Fitting a helical minibinder to a mycobacterial haemophore

A helical surface that mixes glycines, exposed hydrophobic side chains and arginines poses an awkward chemical problem. A partner has to cover shallow, nonpolar ground while accommodating the charged and polar groups around it. Here that surface belonged to a haemophore haem-binding domain-containing protein from Mycobacteriaceae, and the partner was a 79-residue minibinder with three helices. All structures and binding effects described here were computed, and none is an experimental finding.

Target sequence: MLFGGSAMAFAQPTPAPPPPAPAAPPPGCTAADLAQASGVVGTATGQYLFTHPDVNNFFTSLRGLPNEELRGRVQTYMDANPQVQAELNAIRQPVTDLRNRCDAPAPLDR

Starting binder: RKKKHGGGSMQDIINDALEDQFEAHLHSLLAEARSRGMSLERIRSMLEAFAIEMSLMLEVDKDDLLEIVDEVMEEAERQ

Each candidate was made from the parent, meaning the best design up to that point, and compared with it. Replacements always refer to the binder.

The first candidate carried M57F in helix 2, where the methionine lay against target V41 and R92 and hydrogen-bonded through its backbone to R99. Predicted affinity was essentially unchanged. The ring touched target R92 and V95, giving up V41 and the hydrogen bond in what looked like an even trade. The parent stayed.

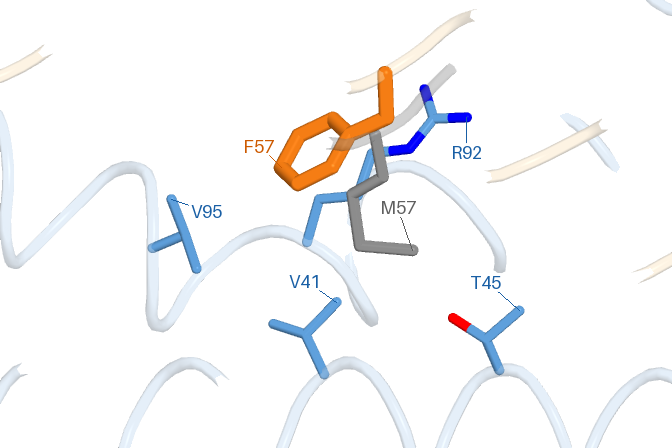
M57F beside target V41, T45, R92 and V95, with the old side chain gray, the new one orange and target residues blue. Here and below, any dashes link polar atoms that lie close in one sampled model; the discussion ignores those that don't recur across predictions.

A33G+M57F paired that replacement with one in helix 1, where the alanine rested on target F50. Again there was no appreciable predicted change. The glycine only grazed target F50, and F57 sat as before, so the alanine's methyl group seemed dispensable. Neither replacement was kept.

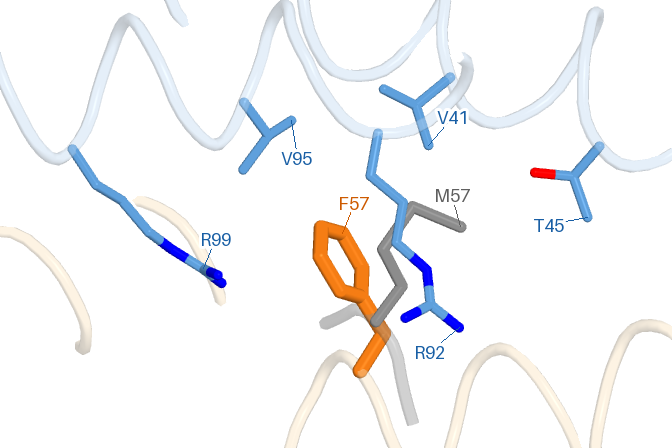
M57F with target V41, T45, R92, V95 and R99.

S45D+E53I altered helix 2. The serine hydrogen-bonded to target N56 and T60, while the glutamate lay across target T45 and F59 and formed a salt bridge with R92. The result was a predicted loss. D45 exchanged the hydrogen bonds for a salt bridge to target R63, and I53 touched target T45, L49 and F59. This candidate alone could not separate their effects.

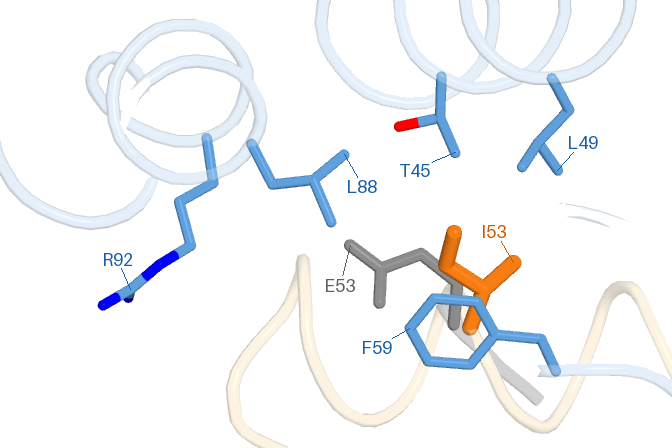
E53I among target T45, L49, F59, L88 and R92.

In M46E+F50W, the methionine had contacted target F50, and the binder's own F50 had covered target G42, T45, G46 and L49. Predicted affinity fell sharply, and the complex could not be modelled reliably. A charge in a nonpolar patch or a larger ring against the target helix could each have been responsible.

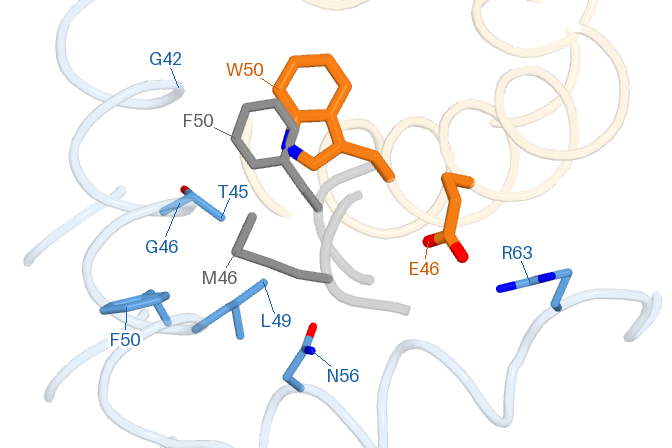
F50W and M46E with target G42, T45, G46, L49 and F50.

Next came S45D alone, at the serine bonded to target N56 and T60. It was computed to be unfavorable. The aspartate kept the backbone hydrogen bond to target T60 but lost the side-chain bonds, suggesting that a small hydroxyl suited this spot. S45D could therefore have accounted for the earlier loss with E53I.

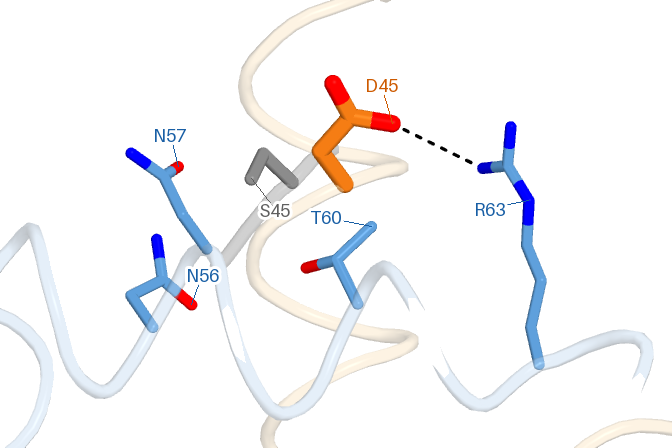
S45D near target N56, N57, T60 and R63.

E53F+K62Y replaced the glutamate paired with target R92 and a lysine in helix 3. That lysine hydrogen-bonded to the backbone of target R63 and L65, touched L70, and bonded through its own backbone to N67. A large predicted loss followed. F53 reached target L49 and L88, and Y62 kept the bond to L65, but the binder moved and helix 1 shed contacts. Perhaps the two rings could not be accommodated in the original orientation.

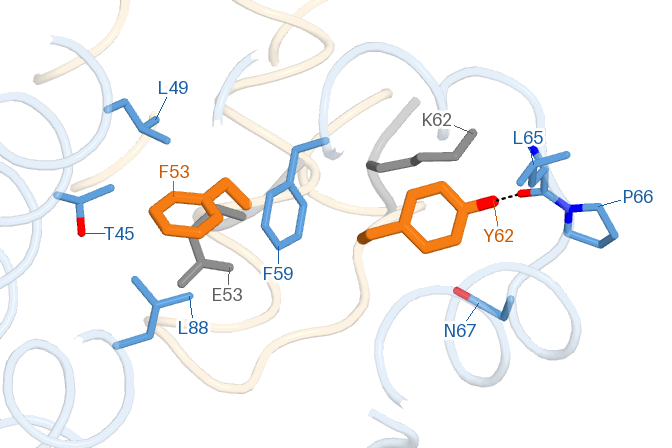
K62Y and E53F with target T45, L49, F59, L65, P66, N67 and L88.

L29T+E53R changed a helix 1 leucine lying over target G46, together with the same glutamate. Predicted affinity held about level, and the parent stayed. T29 made no consistent contact, while R53 lay along target T45, F59 and L88, close to the like charge of R92. Tolerance of a charge reversal suggested that the original salt bridge mattered little.

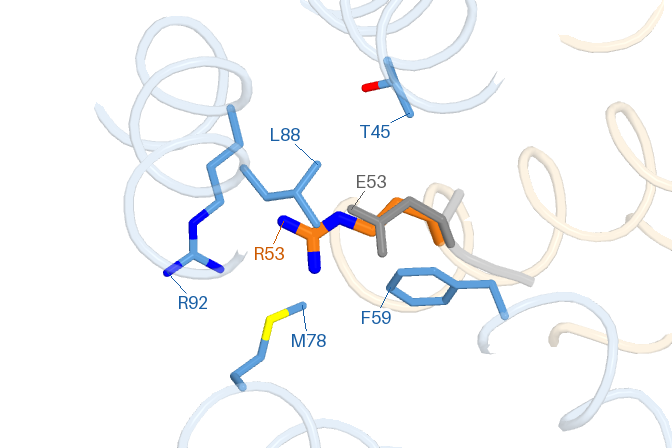
E53R with target T45, F59, M78, L88 and R92.

K62V addressed only the lysine that reached the backbone of target R63 and L65. Predicted affinity decreased steeply. Valine retained just the contact with target L70, and the salt bridge from binder D70 to target R63 also disappeared. A short nonpolar side chain presumably could not replace the lysine's reach and hydrogen-bonding tip.

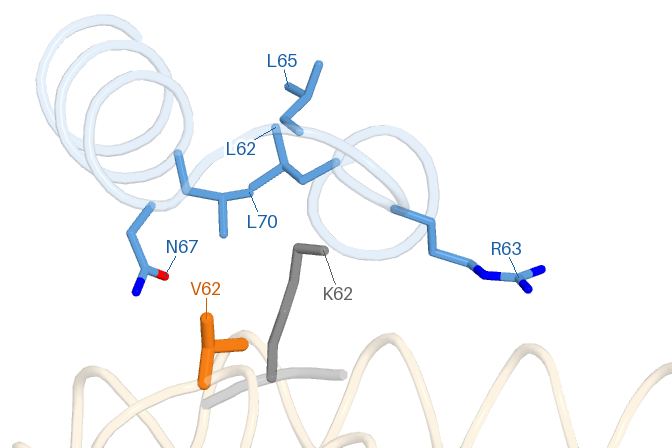
K62V beside target L62, R63, L65, N67 and L70.

L29F+E48K involved the leucine over target G46 and a helix 2 glutamate that touched target T60 and formed a salt bridge with R63. The pair was computed to be strongly unfavorable. F29 spread over target G42, T43 and G46, while K48 put positive charge beside R63, which also lost its bridge to binder D70. Repulsion was a plausible cause, although the ring may have contributed.

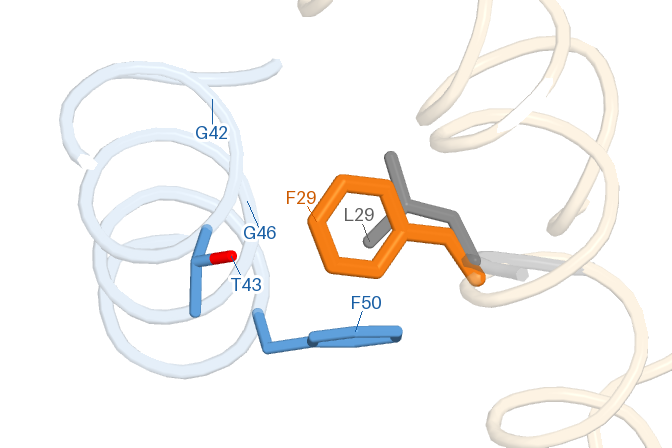
L29F over target G42, T43, G46 and F50.

A49Q changed a helix 2 alanine tucked against target N56 and F59. The predicted loss was large. Glutamine formed hydrogen bonds to target T60 and the backbone of N56, but the binder was displaced and its S45 lost bonds to those same residues. There was probably room here for only a small side chain.

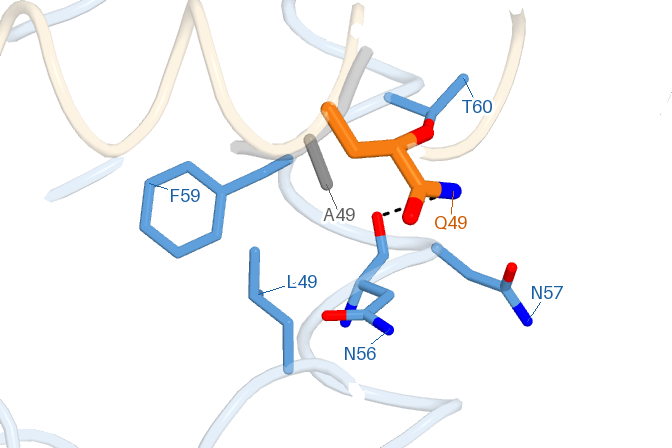
A49Q with target L49, N56, N57, F59 and T60.

H25N+E53I combined replacement of a helix 1 histidine, which lay over target G39 and G42, with replacement of the glutamate bridging to target R92. This gave a predicted gain, and the candidate became the parent. N25 hydrogen-bonded to the backbone of target G39, which a glycine leaves accessible. I53 met target T45, L49 and F59, a largely nonpolar setting that plausibly suited it. Binder L58 also gained contact with target S38, though some hydrogen bonds from binder D61 and K62 lapsed. Neither replacement was tested alone, so the credit belonged to the pair.

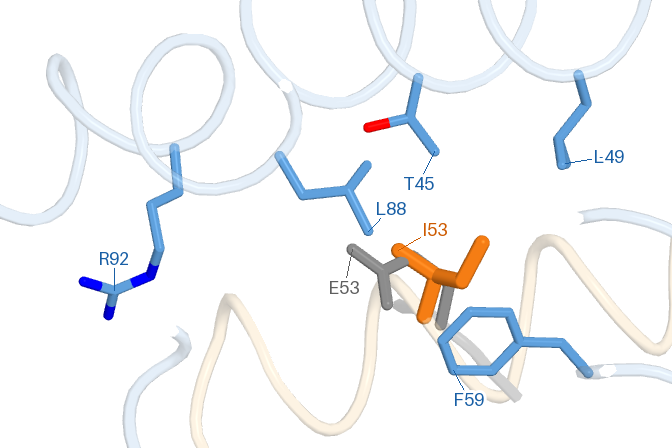
E53I with target T45, L49, F59, L88 and R92.

On this parent, S45T+L58Y changed the serine bonded to target T60 and a helix 2 leucine that touched target S38 and V95. Predicted affinity decreased. Y58 added contact with target V41 and a hydrogen bond to the backbone of S38, whereas T45 of the binder touched T60 without bonding to it. Those lost bonds fitted the earlier sensitivity at position 45, but the tyrosine could not be cleared.

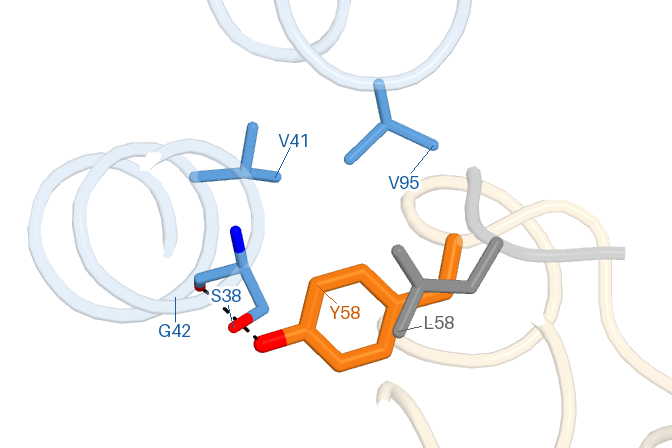
L58Y beside target S38, V41, G42 and V95.

Q21R+E48V replaced a helix 1 glutamine lying along target A35, S38 and G39, and the glutamate paired with target R63. The outcome was a large predicted loss, with no trustworthy binding arrangement. Removal of the acid at 48 was shared with the earlier E48K candidate, although crowding by the arginine was also possible.

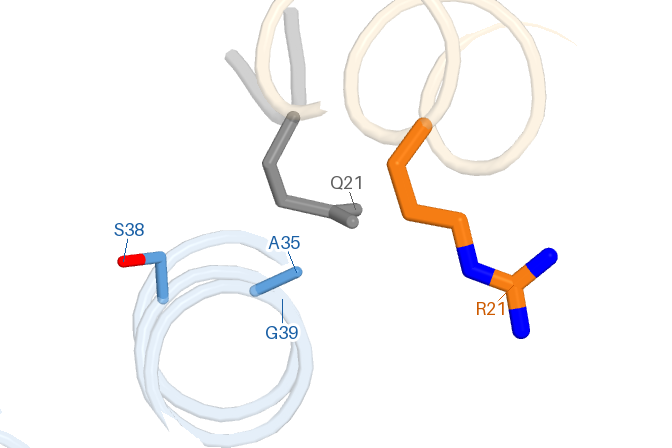
Q21R, laid onto the parent's pose, with target A35, S38 and G39.

S45D was then tried in the current parent, whose serine bonded to target T60 through both side chain and backbone. It was computed to be strongly unfavorable. The aspartate kept the backbone bond and formed a salt bridge with target R63, but binder A49 lost contact with target N56. The charge pair apparently could not compensate for the serine's close fit.

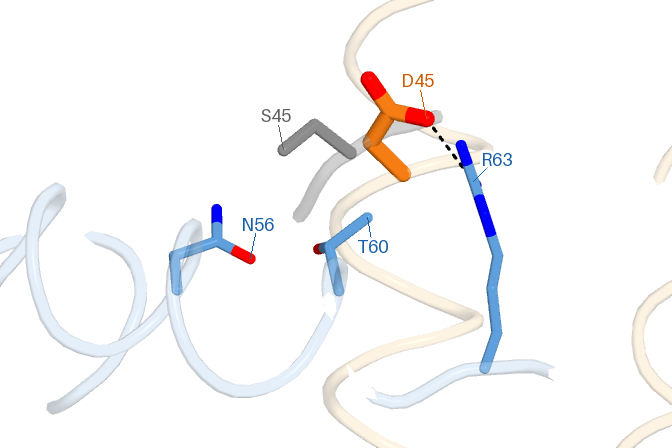
S45D with target N56, T60 and R63.

L29I altered the leucine, which now touched both target G46 and F50. Predicted affinity dropped markedly. Isoleucine made no lasting contact, the binder shifted, and binder N25 came away from target G42. Branching near the backbone may have fitted poorly in this parent, but the similarly branched threonine had been tolerated alongside E53R, so this was no general rule.

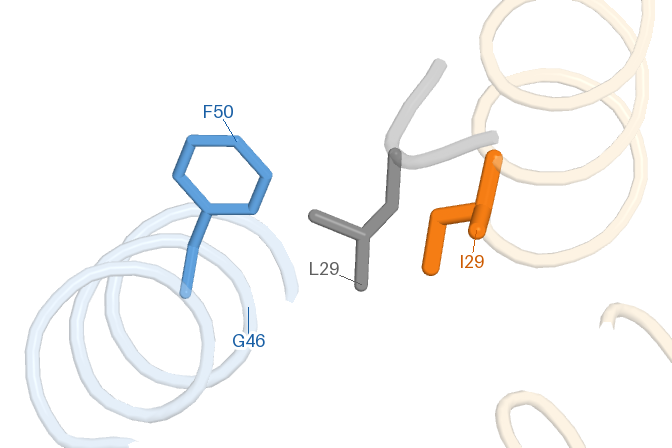
L29I near target G46 and F50.

A33G was tested alone, at the alanine resting on target F50. Predicted affinity increased, and the replacement was kept. Glycine scarcely reached target F50, while in helix 2, binder I52 gained contact with target L70 and binder L56 engaged target R71. Removing the methyl group may have let the binder settle differently, but the local contacts did not explain the gain, and no gain had appeared alongside M57F in the earlier parent.

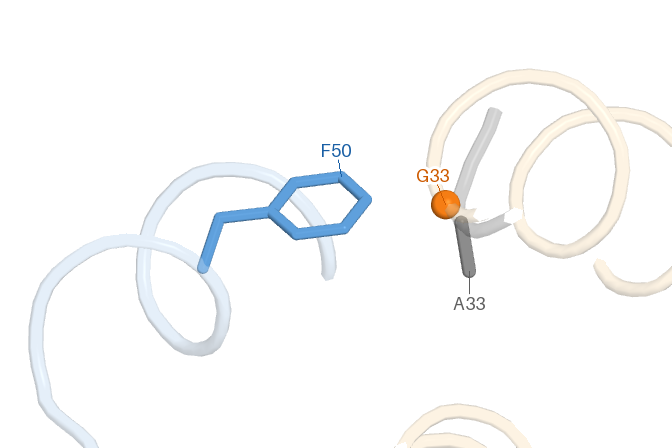
A33G beside target F50.

The best design thus carried H25N+A33G+E53I. It showed a large predicted gain over the start, and its interface was modelled with confidence.

Final binder: RKKKHGGGSMQDIINDALEDQFEANLHSLLAEGRSRGMSLERIRSMLEAFAIIMSLMLEVDKDDLLEIVDEVMEEAERQ

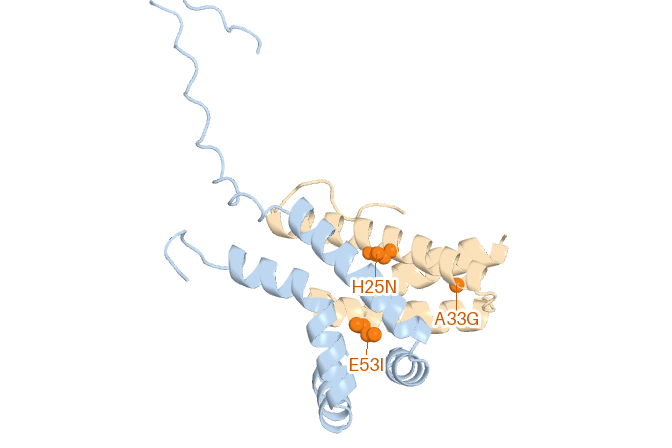
The final complex, with the target pale blue, the binder pale orange and side chains that differ from the start as orange spheres.

Overall, the predictions favored a nonpolar face on binder helix 2, with M46, F50, I52, I53, M54, L56, M57 and L58 covering the target surface around V41, T45, L49, F59, L70 and V95. Within that helix they favored serine at 45, bonded to target N56 and T60, and a small alanine at 49. Helix 1 did best with leucine at 29, glycine at 33 and asparagine at 25 against the backbone of target G39, the last supported only together with I53. Around target R63, the models preferred a long hydrogen-bond donor at binder position 62 and probably an acid at 48, whereas the salt bridge to target R92 was expendable. They argued against aspartate at 45, glutamine at 49, valine at 62 and, in the later parent, isoleucine at 29. Larger aromatic rings brought no predicted gain in any candidate, and new hydrogen bonds or salt bridges did not pay when they came at the cost of the existing fit.